Student: What surface does this minibinder cover on its target, the inaD-like protein?

Target: MGPRTVEIIREPSDALGISIAGGKGSPLGDIPIFIAMIQASGVAARTQKLKVGDRIVSINGQPLDGLSHADVVNLLKNAYGRIILQVP

Starting binder: MSRRRSRFARYSKRDVIRLGEVLAEFAKERGGMTADDLPIMEIVTDEGEAFDPDSPDDAELLEDIKREFRKARRR

A model of the two together, with the target as the first chain:
Amino acid sequence: MGPRTVEIIREPSDALGISIAGGKGSPLGDIPIFIAMIQASGVAARTQKLKVGDRIVSINGQPLDGLSHADVVNLLKNAYGRIILQVP
Amino acid sequence: MSRRRSRFARYSKRDVIRLGEVLAEFAKERGGMTADDLPIMEIVTDEGEAFDPDSPDDAELLEDIKREFRKARRR
Repeated sequence: MGPRTVEIIREPSDALGISIAGGKGSPLGDIPIFIAMIQASGVAARTQKLKVGDRIVSINGQPLDGLSHADVVNLLKNAYGRIILQVP
Repeated sequence: MSRRRSRFARYSKRDVIRLGEVLAEFAKERGGMTADDLPIMEIVTDEGEAFDPDSPDDAELLEDIKREFRKARRR
């Protein structure tokens, strides 16, 4: 299946509500960034379009290839408004 | 003690099973990996918070994930 796009609308008072794992420097090597947990109260869960195990390849057009785990966490922490995730 | 709600406390059993399966797929590619080798400590919220090993809820979740990983490895 080709990549799919998931749109999330996040107000400044909302929690996105996902946990991620993987990224460059992971103990398992170059594991892709993927969704590890989804909090039921978060805006990501409300989309009903994401699931544990979904790999994320970009956030708002920013490719994640080569980024560290911490870099990706910062992208998510600072993303507000219309957030576009690309999932393969 | 006051039980602080873990940021991971609202996980679903389905999500834990799926996470175990996903981790088992990665382990299959690496070969020889055990549950103790899992990068579970690198699971971090979108606010930058990691599992707290001193939290009973977080410790229980980690064991649940390891159990599901072992199950998925056997398939």

Tutor: It covers a groove between a strand and a helix, plus neighbouring loops. A short binder strand pairs with the target's Ile18 and Ile20, beside His69 and Val73, while the binder's first helix lies across the target's Ile31, Phe34 and Val52. All structures and binding outcomes here are computed predictions, not measurements.

Student: What does the binder edit Glu42Lys/Val44Arg/Ile65Leu do?

Tutor: Predicted binding is about unchanged. Arg44 keeps valine's backbone pairing with the target's Ile20 and its packing on His69 and Val73. Lys42 still touches the target's Pro27, and position 65 stays off the interface.

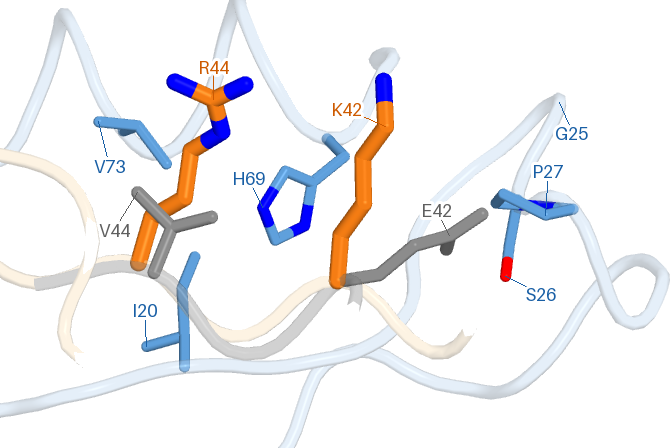
Val44Arg and Glu42Lys near the target's Ile20, Pro27 and His69, with old side chains gray, new ones orange and target residues blue. These views use one predicted model apiece and draw its polar contacts as dashes; the description keeps to bonds found in a majority of the models.

Student: And Arg18Tyr/Phe26Leu/Gly48Ala?

Tutor: It is predicted to bind far worse, with no reliable pose. Arg18 originally rests on the target's Val52, and Phe26 on a patch around Ile31 and Phe34, but the culprit is unclear.

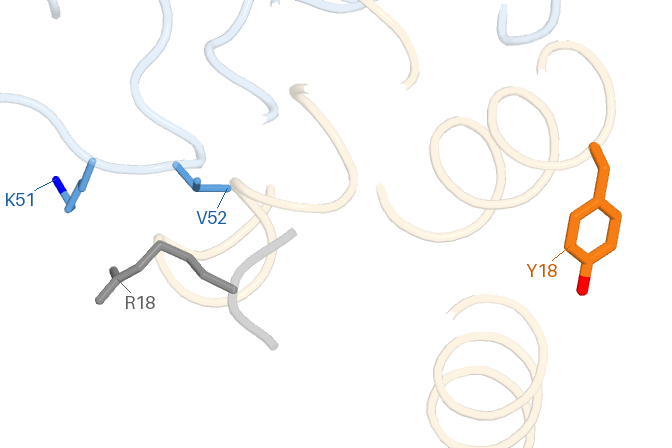
Arg18Tyr, laid onto the earlier pose, beside the target's Lys51 and Val52.

Student: What about Glu42Lys/Ile43Met/Glu47Asp?

Tutor: It performs about the same in silico. The longer Met43 reaches the target's Ser19 and Met37 as well as Ala36, and Lys42 hydrogen-bonds to the target's Gly25 backbone, without net benefit.

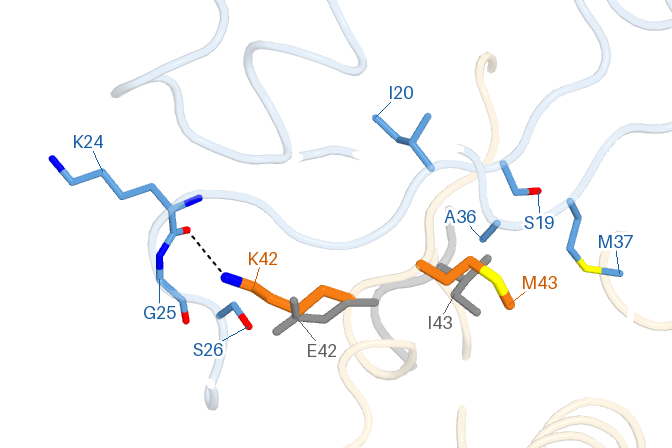
Ile43Met and Glu42Lys near the target's Ser19, Gly25, Ala36 and Met37.

Student: How does Arg18Tyr/Glu42Tyr/Glu47Asp fare?

Tutor: It underperforms in silico. Tyr18 still touches the target's Val52, Tyr42 lies against Pro27 and His69, and Asp47 gives up only glancing contacts. These changes don't explain the loss.

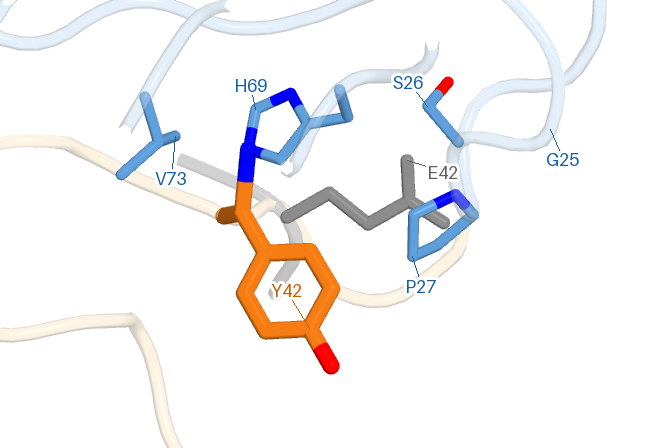
Glu42Tyr beside the target's Pro27 and His69.

Student: And Arg18Phe/Asp46Pro/Leu61Val?

Tutor: The variant is predicted to bind far worse and cannot be placed confidently. Asp46 normally forms a salt bridge with the target's Arg10 and hydrogen-bonds to the Gly17 and Ile18 backbone. Proline has neither a carboxylate nor a backbone NH, a plausible cause among three edits.

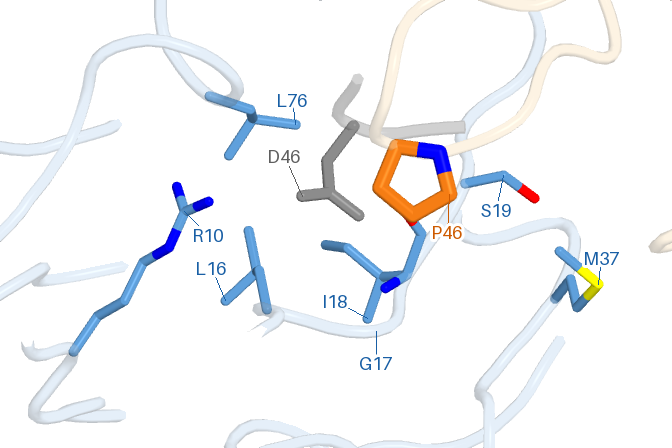
Asp46Pro near the target's Arg10, Gly17 and Ile18.

Student: What happens with Arg7Tyr/Arg30His/Thr45Asn?

Tutor: Predicted binding holds level. Position 7 bonds to the target's Gln39 through its backbone, which tyrosine preserves. His30 trades a hydrogen bond to the target's Leu28 for packing on Ile31.

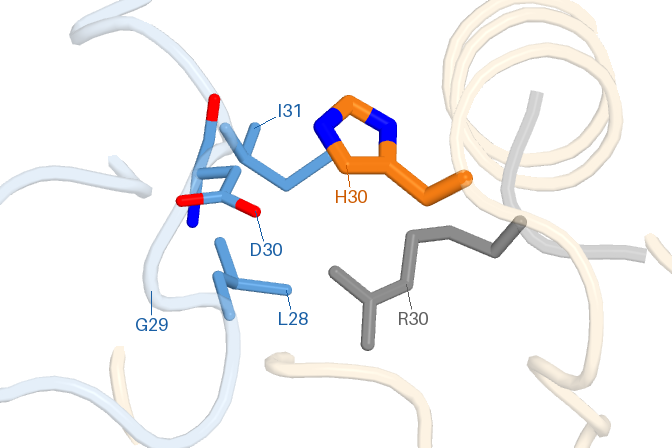
Arg30His beside the target's Leu28 and Ile31.

Student: And Asp15Leu/Ile43Val/Asp46Ala?

Tutor: It is predicted to bind worse, and its pose is uncertain. Alanine cannot supply Asp46's side-chain bonds, though the other edits also alter residues that touch the target, at Val52 and Ala36.

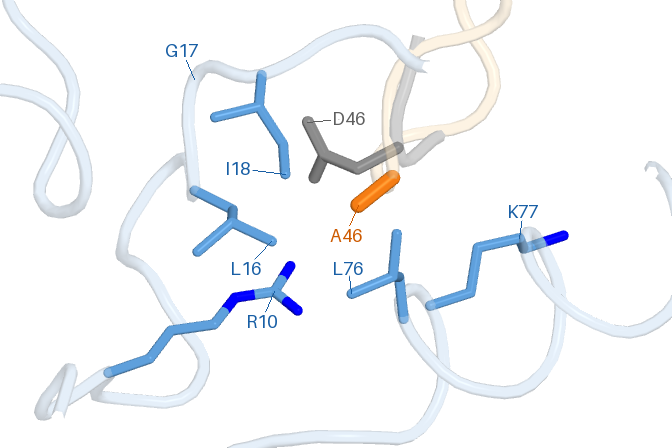
Asp46Ala near the target's Arg10, Gly17 and Ile18.

Student: What does Val44Ser do alone?

Tutor: It outperforms in silico and becomes the running best. Serine keeps the pairing with the target's Ile20, gives up packing on Val73 and adds a hydrogen bond to His69. A small hydroxyl seems to suit that histidine better than valine's hydrocarbon does.

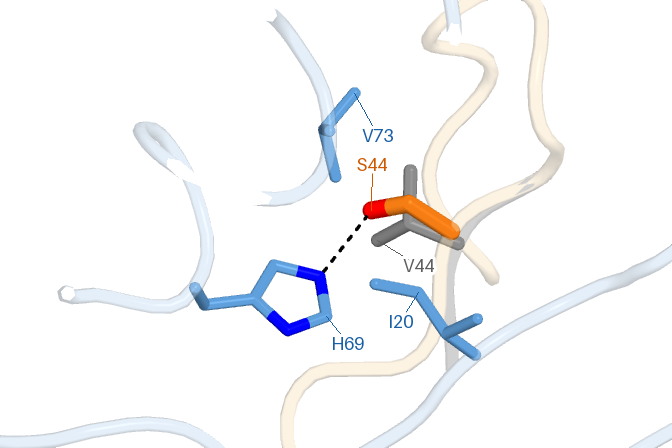
Val44Ser beside the target's Ile20, His69 and Val73.

Student: Then Ser44Thr/Asp57Glu/Arg73Met?

Tutor: The prediction hardly moves, so serine stays. Threonine keeps the hydrogen bond to the target's His69, consistent with the hydroxyl mattering, and regains Val73 packing. Binder positions 57 and 73 make no lasting contact.

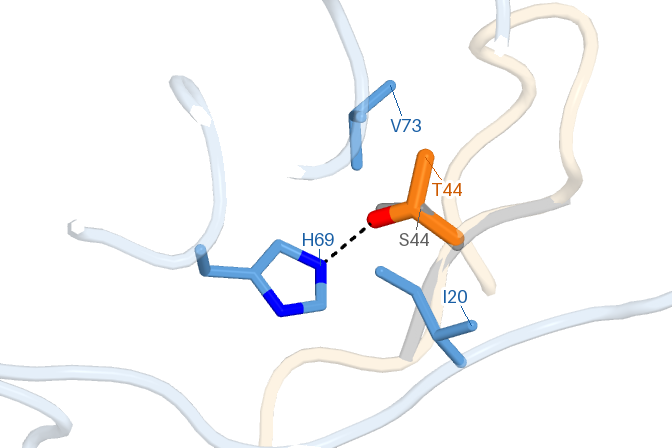
Ser44Thr beside the target's Ile20, His69 and Val73.

Student: How about Phe26Leu/Met33Ile/Glu42Pro?

Tutor: This is predicted to bind better, and all three edits carry forward. Pro42 retains a backbone hydrogen bond with the target's Gly22 and settles against Gly22, Ser26 and His69; its ring may steady the approach to the binder's strand. Leu26 keeps the target's Ile31 and Pro32, Ile33 only grazes the surface, and Arg18 gains a hydrogen bond to the target's Val52 backbone. No edit can take sole credit.

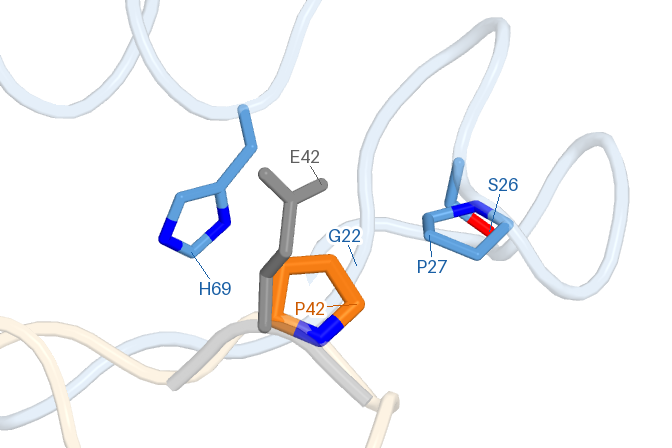
Glu42Pro among the target's Gly22, Ser26, Pro27 and His69.

Student: And Arg18Phe/Ser44Ala/Leu61Lys?

Tutor: It underperforms badly in silico, with no dependable pose. The new side chains cannot make Arg18's hydrogen bond to the target's Val52 or Ser44's to His69, and a charge replaces the leucine on the target's Met37. Any of these could contribute.

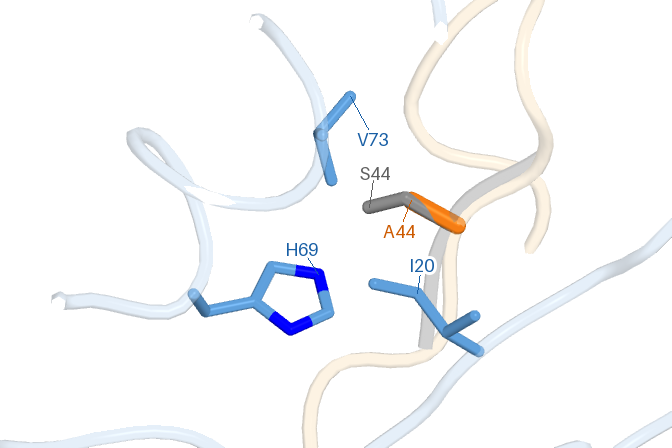
Ser44Ala beside the target's Ile20, His69 and Val73.

Student: What about Glu29Ile/Ser44Tyr/Leu61Val?

Tutor: It is predicted to bind much worse. Tyr44 touches the target's Val73 but loses His69, perhaps because its hydroxyl sits too far out. Ile29 forfeits a salt bridge with the target's Arg55, and Val61 no longer reaches Met37.

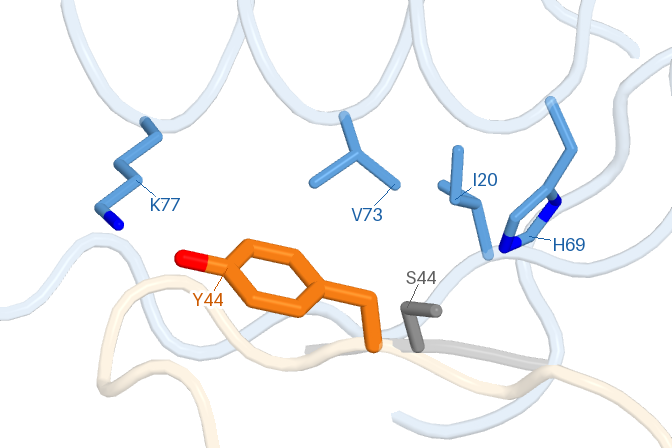
Ser44Tyr near the target's His69, Val73 and Lys77.

Student: And Tyr11Met/Ile40Asp/Asp52Asn?

Tutor: The trio outperforms in silico and is the new running best. Met11 drops tyrosine's contacts with the target's Ser19 and Gln39 but stays on Met37, where the binder's Phe8 joins it and Leu61 leaves. Asp40 touches the target's Pro27 and Leu28, as isoleucine does, and Asn52 has no steady partner. The contacts leave this gain unexplained.

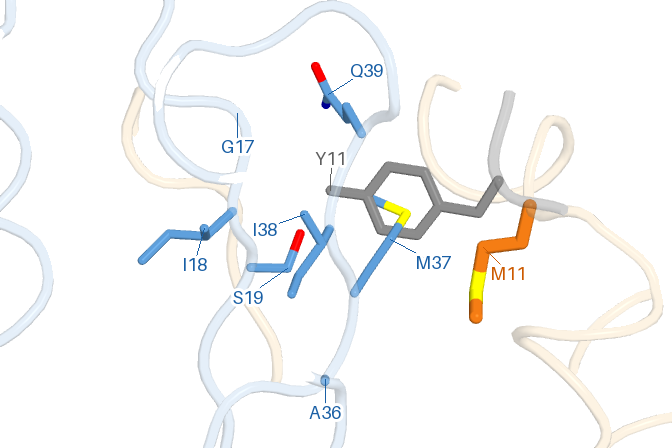
Tyr11Met near the target's Ser19, Met37 and Gln39.

Student: What does Leu19Met/Glu29Ser/Gly48Ala do?

Tutor: It is predicted to bind worse. Met19 keeps the target's Ala36 but exchanges Val52 for Phe34, while Ala48 remains peripheral. Ser29 loses the salt bridge to the target's Arg55, again suggesting that an acid helps there.

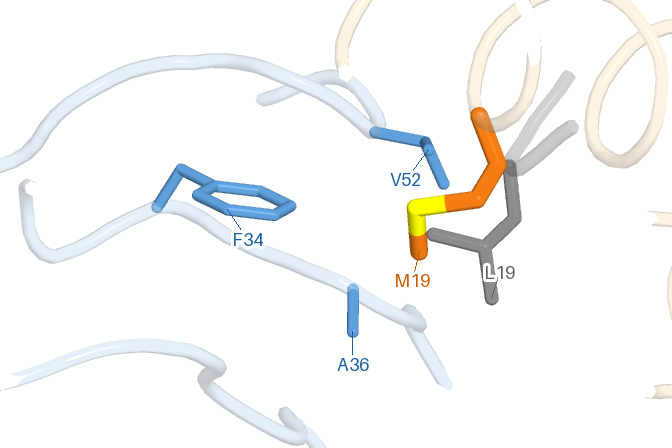
Leu19Met beside the target's Phe34, Ala36 and Val52.

Student: And Arg18Phe/Arg30Ala/Pro42Asn?

Tutor: In silico it underperforms by a wide margin. Phe18 removes a like charge near the target's Lys51, but also the hydrogen bond to Val52. Ala30 loses the target's Asp30 and Ile31, and Asn42 keeps the Gly22 backbone bond without proline's packing on Gly22 and Ser26.

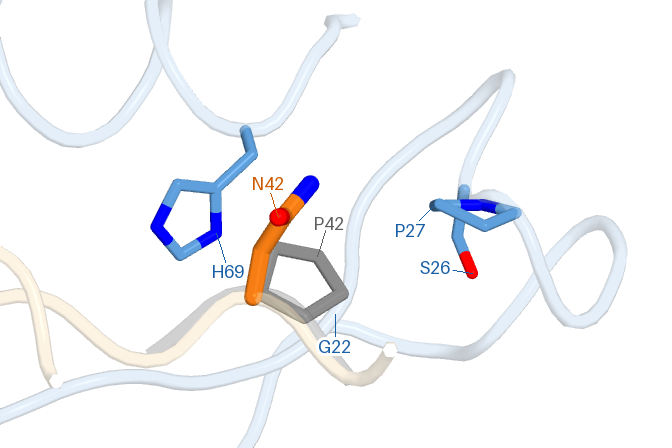
Pro42Asn among the target's Gly22, Ser26 and His69.

Student: How does Phe8Tyr/Arg18Lys/Pro42Ile fare?

Tutor: It too is predicted to bind far worse. Tyr8 stays on the target's Met37, but Lys18, though still positive, misses the hydrogen bond to Val52. Ile42 touches the target's Pro27 and His69 and loses the Gly22 bond.

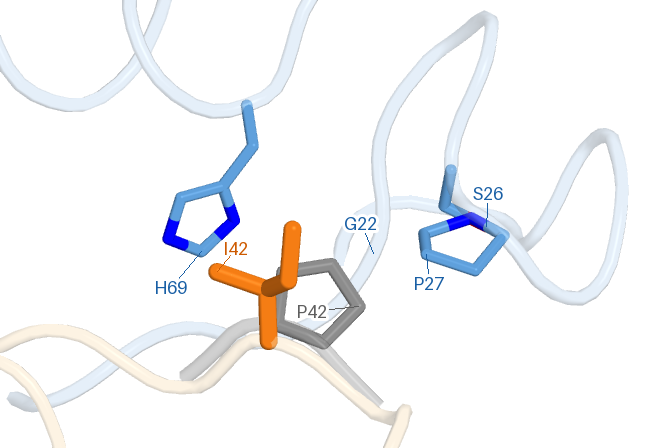
Pro42Ile among the target's Gly22, Pro27 and His69.

Student: And Arg7Gly/Leu26Phe/Asp37Tyr?

Tutor: It underperforms heavily in silico. Phe26 adds the target's Phe34 and Arg55, Gly7 bonds to Gln39, and Tyr37 keeps Leu28. Meanwhile binder residues 40 to 42 shed contacts with the target's Leu28, Ile31 and Gly22, so the added bulk may displace that stretch.

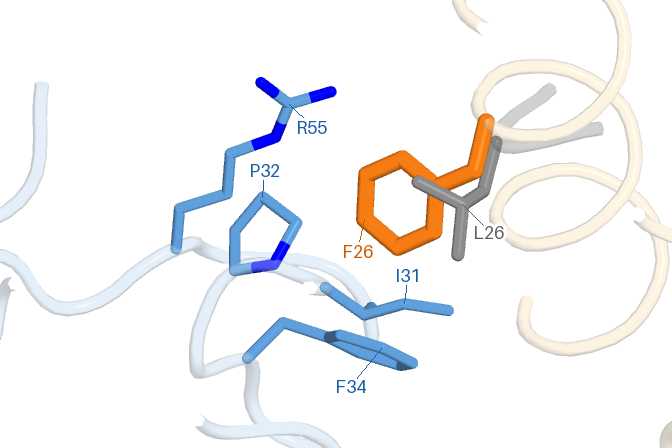
Leu26Phe near the target's Ile31, Pro32, Phe34 and Arg55.

Student: Which design comes out best overall?

Tutor: The one carrying Tyr11Met/Phe26Leu/Met33Ile/Ile40Asp/Glu42Pro/Val44Ser/Asp52Asn. It is predicted to bind far better than the start, with a confidently modelled interface.

Final binder: MSRRRSRFARMSKRDVIRLGEVLAELAKERGGITADDLPDMPISTDEGEAFNPDSPDDAELLEDIKREFRKARRR

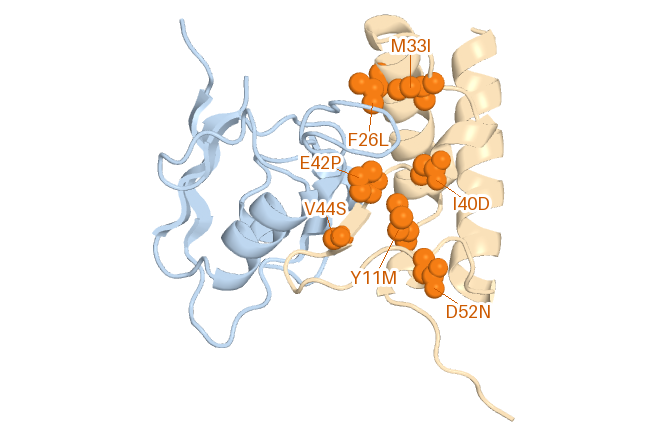
The final complex, with the target pale blue, the binder pale orange and the changed side chains as orange spheres.

Student: So what does this target want from a binder?

Tutor: The predictions favor a strand paired with the target's Ile18 and Ile20, with a small hydroxyl side chain at binder position 44 for His69. Serine is the only edit tested alone, and threonine appears comparable. On either side, they favor proline at 42 against the target's Gly22 and Ser26, and aspartate at 46 for the Gly17 and Ile18 backbone.

Along the binder's helix, they favor hydrophobic residues at 19, 22, 23 and 26 over the target's Ile31, Phe34, Ala36 and Val52, with Arg18 bonding to the Val52 backbone, Glu29 facing Arg55 and Arg30 reaching the Asp30 backbone. The binder's Phe8 and Met11 cover the target's Met37.

They argue against replacing Arg18, Glu29 or Asp46, or putting alanine or tyrosine at 44, though each warning rests on combined edits. Extra packing alone does not reliably improve predicted binding, especially when hydrogen bonds are lost with it.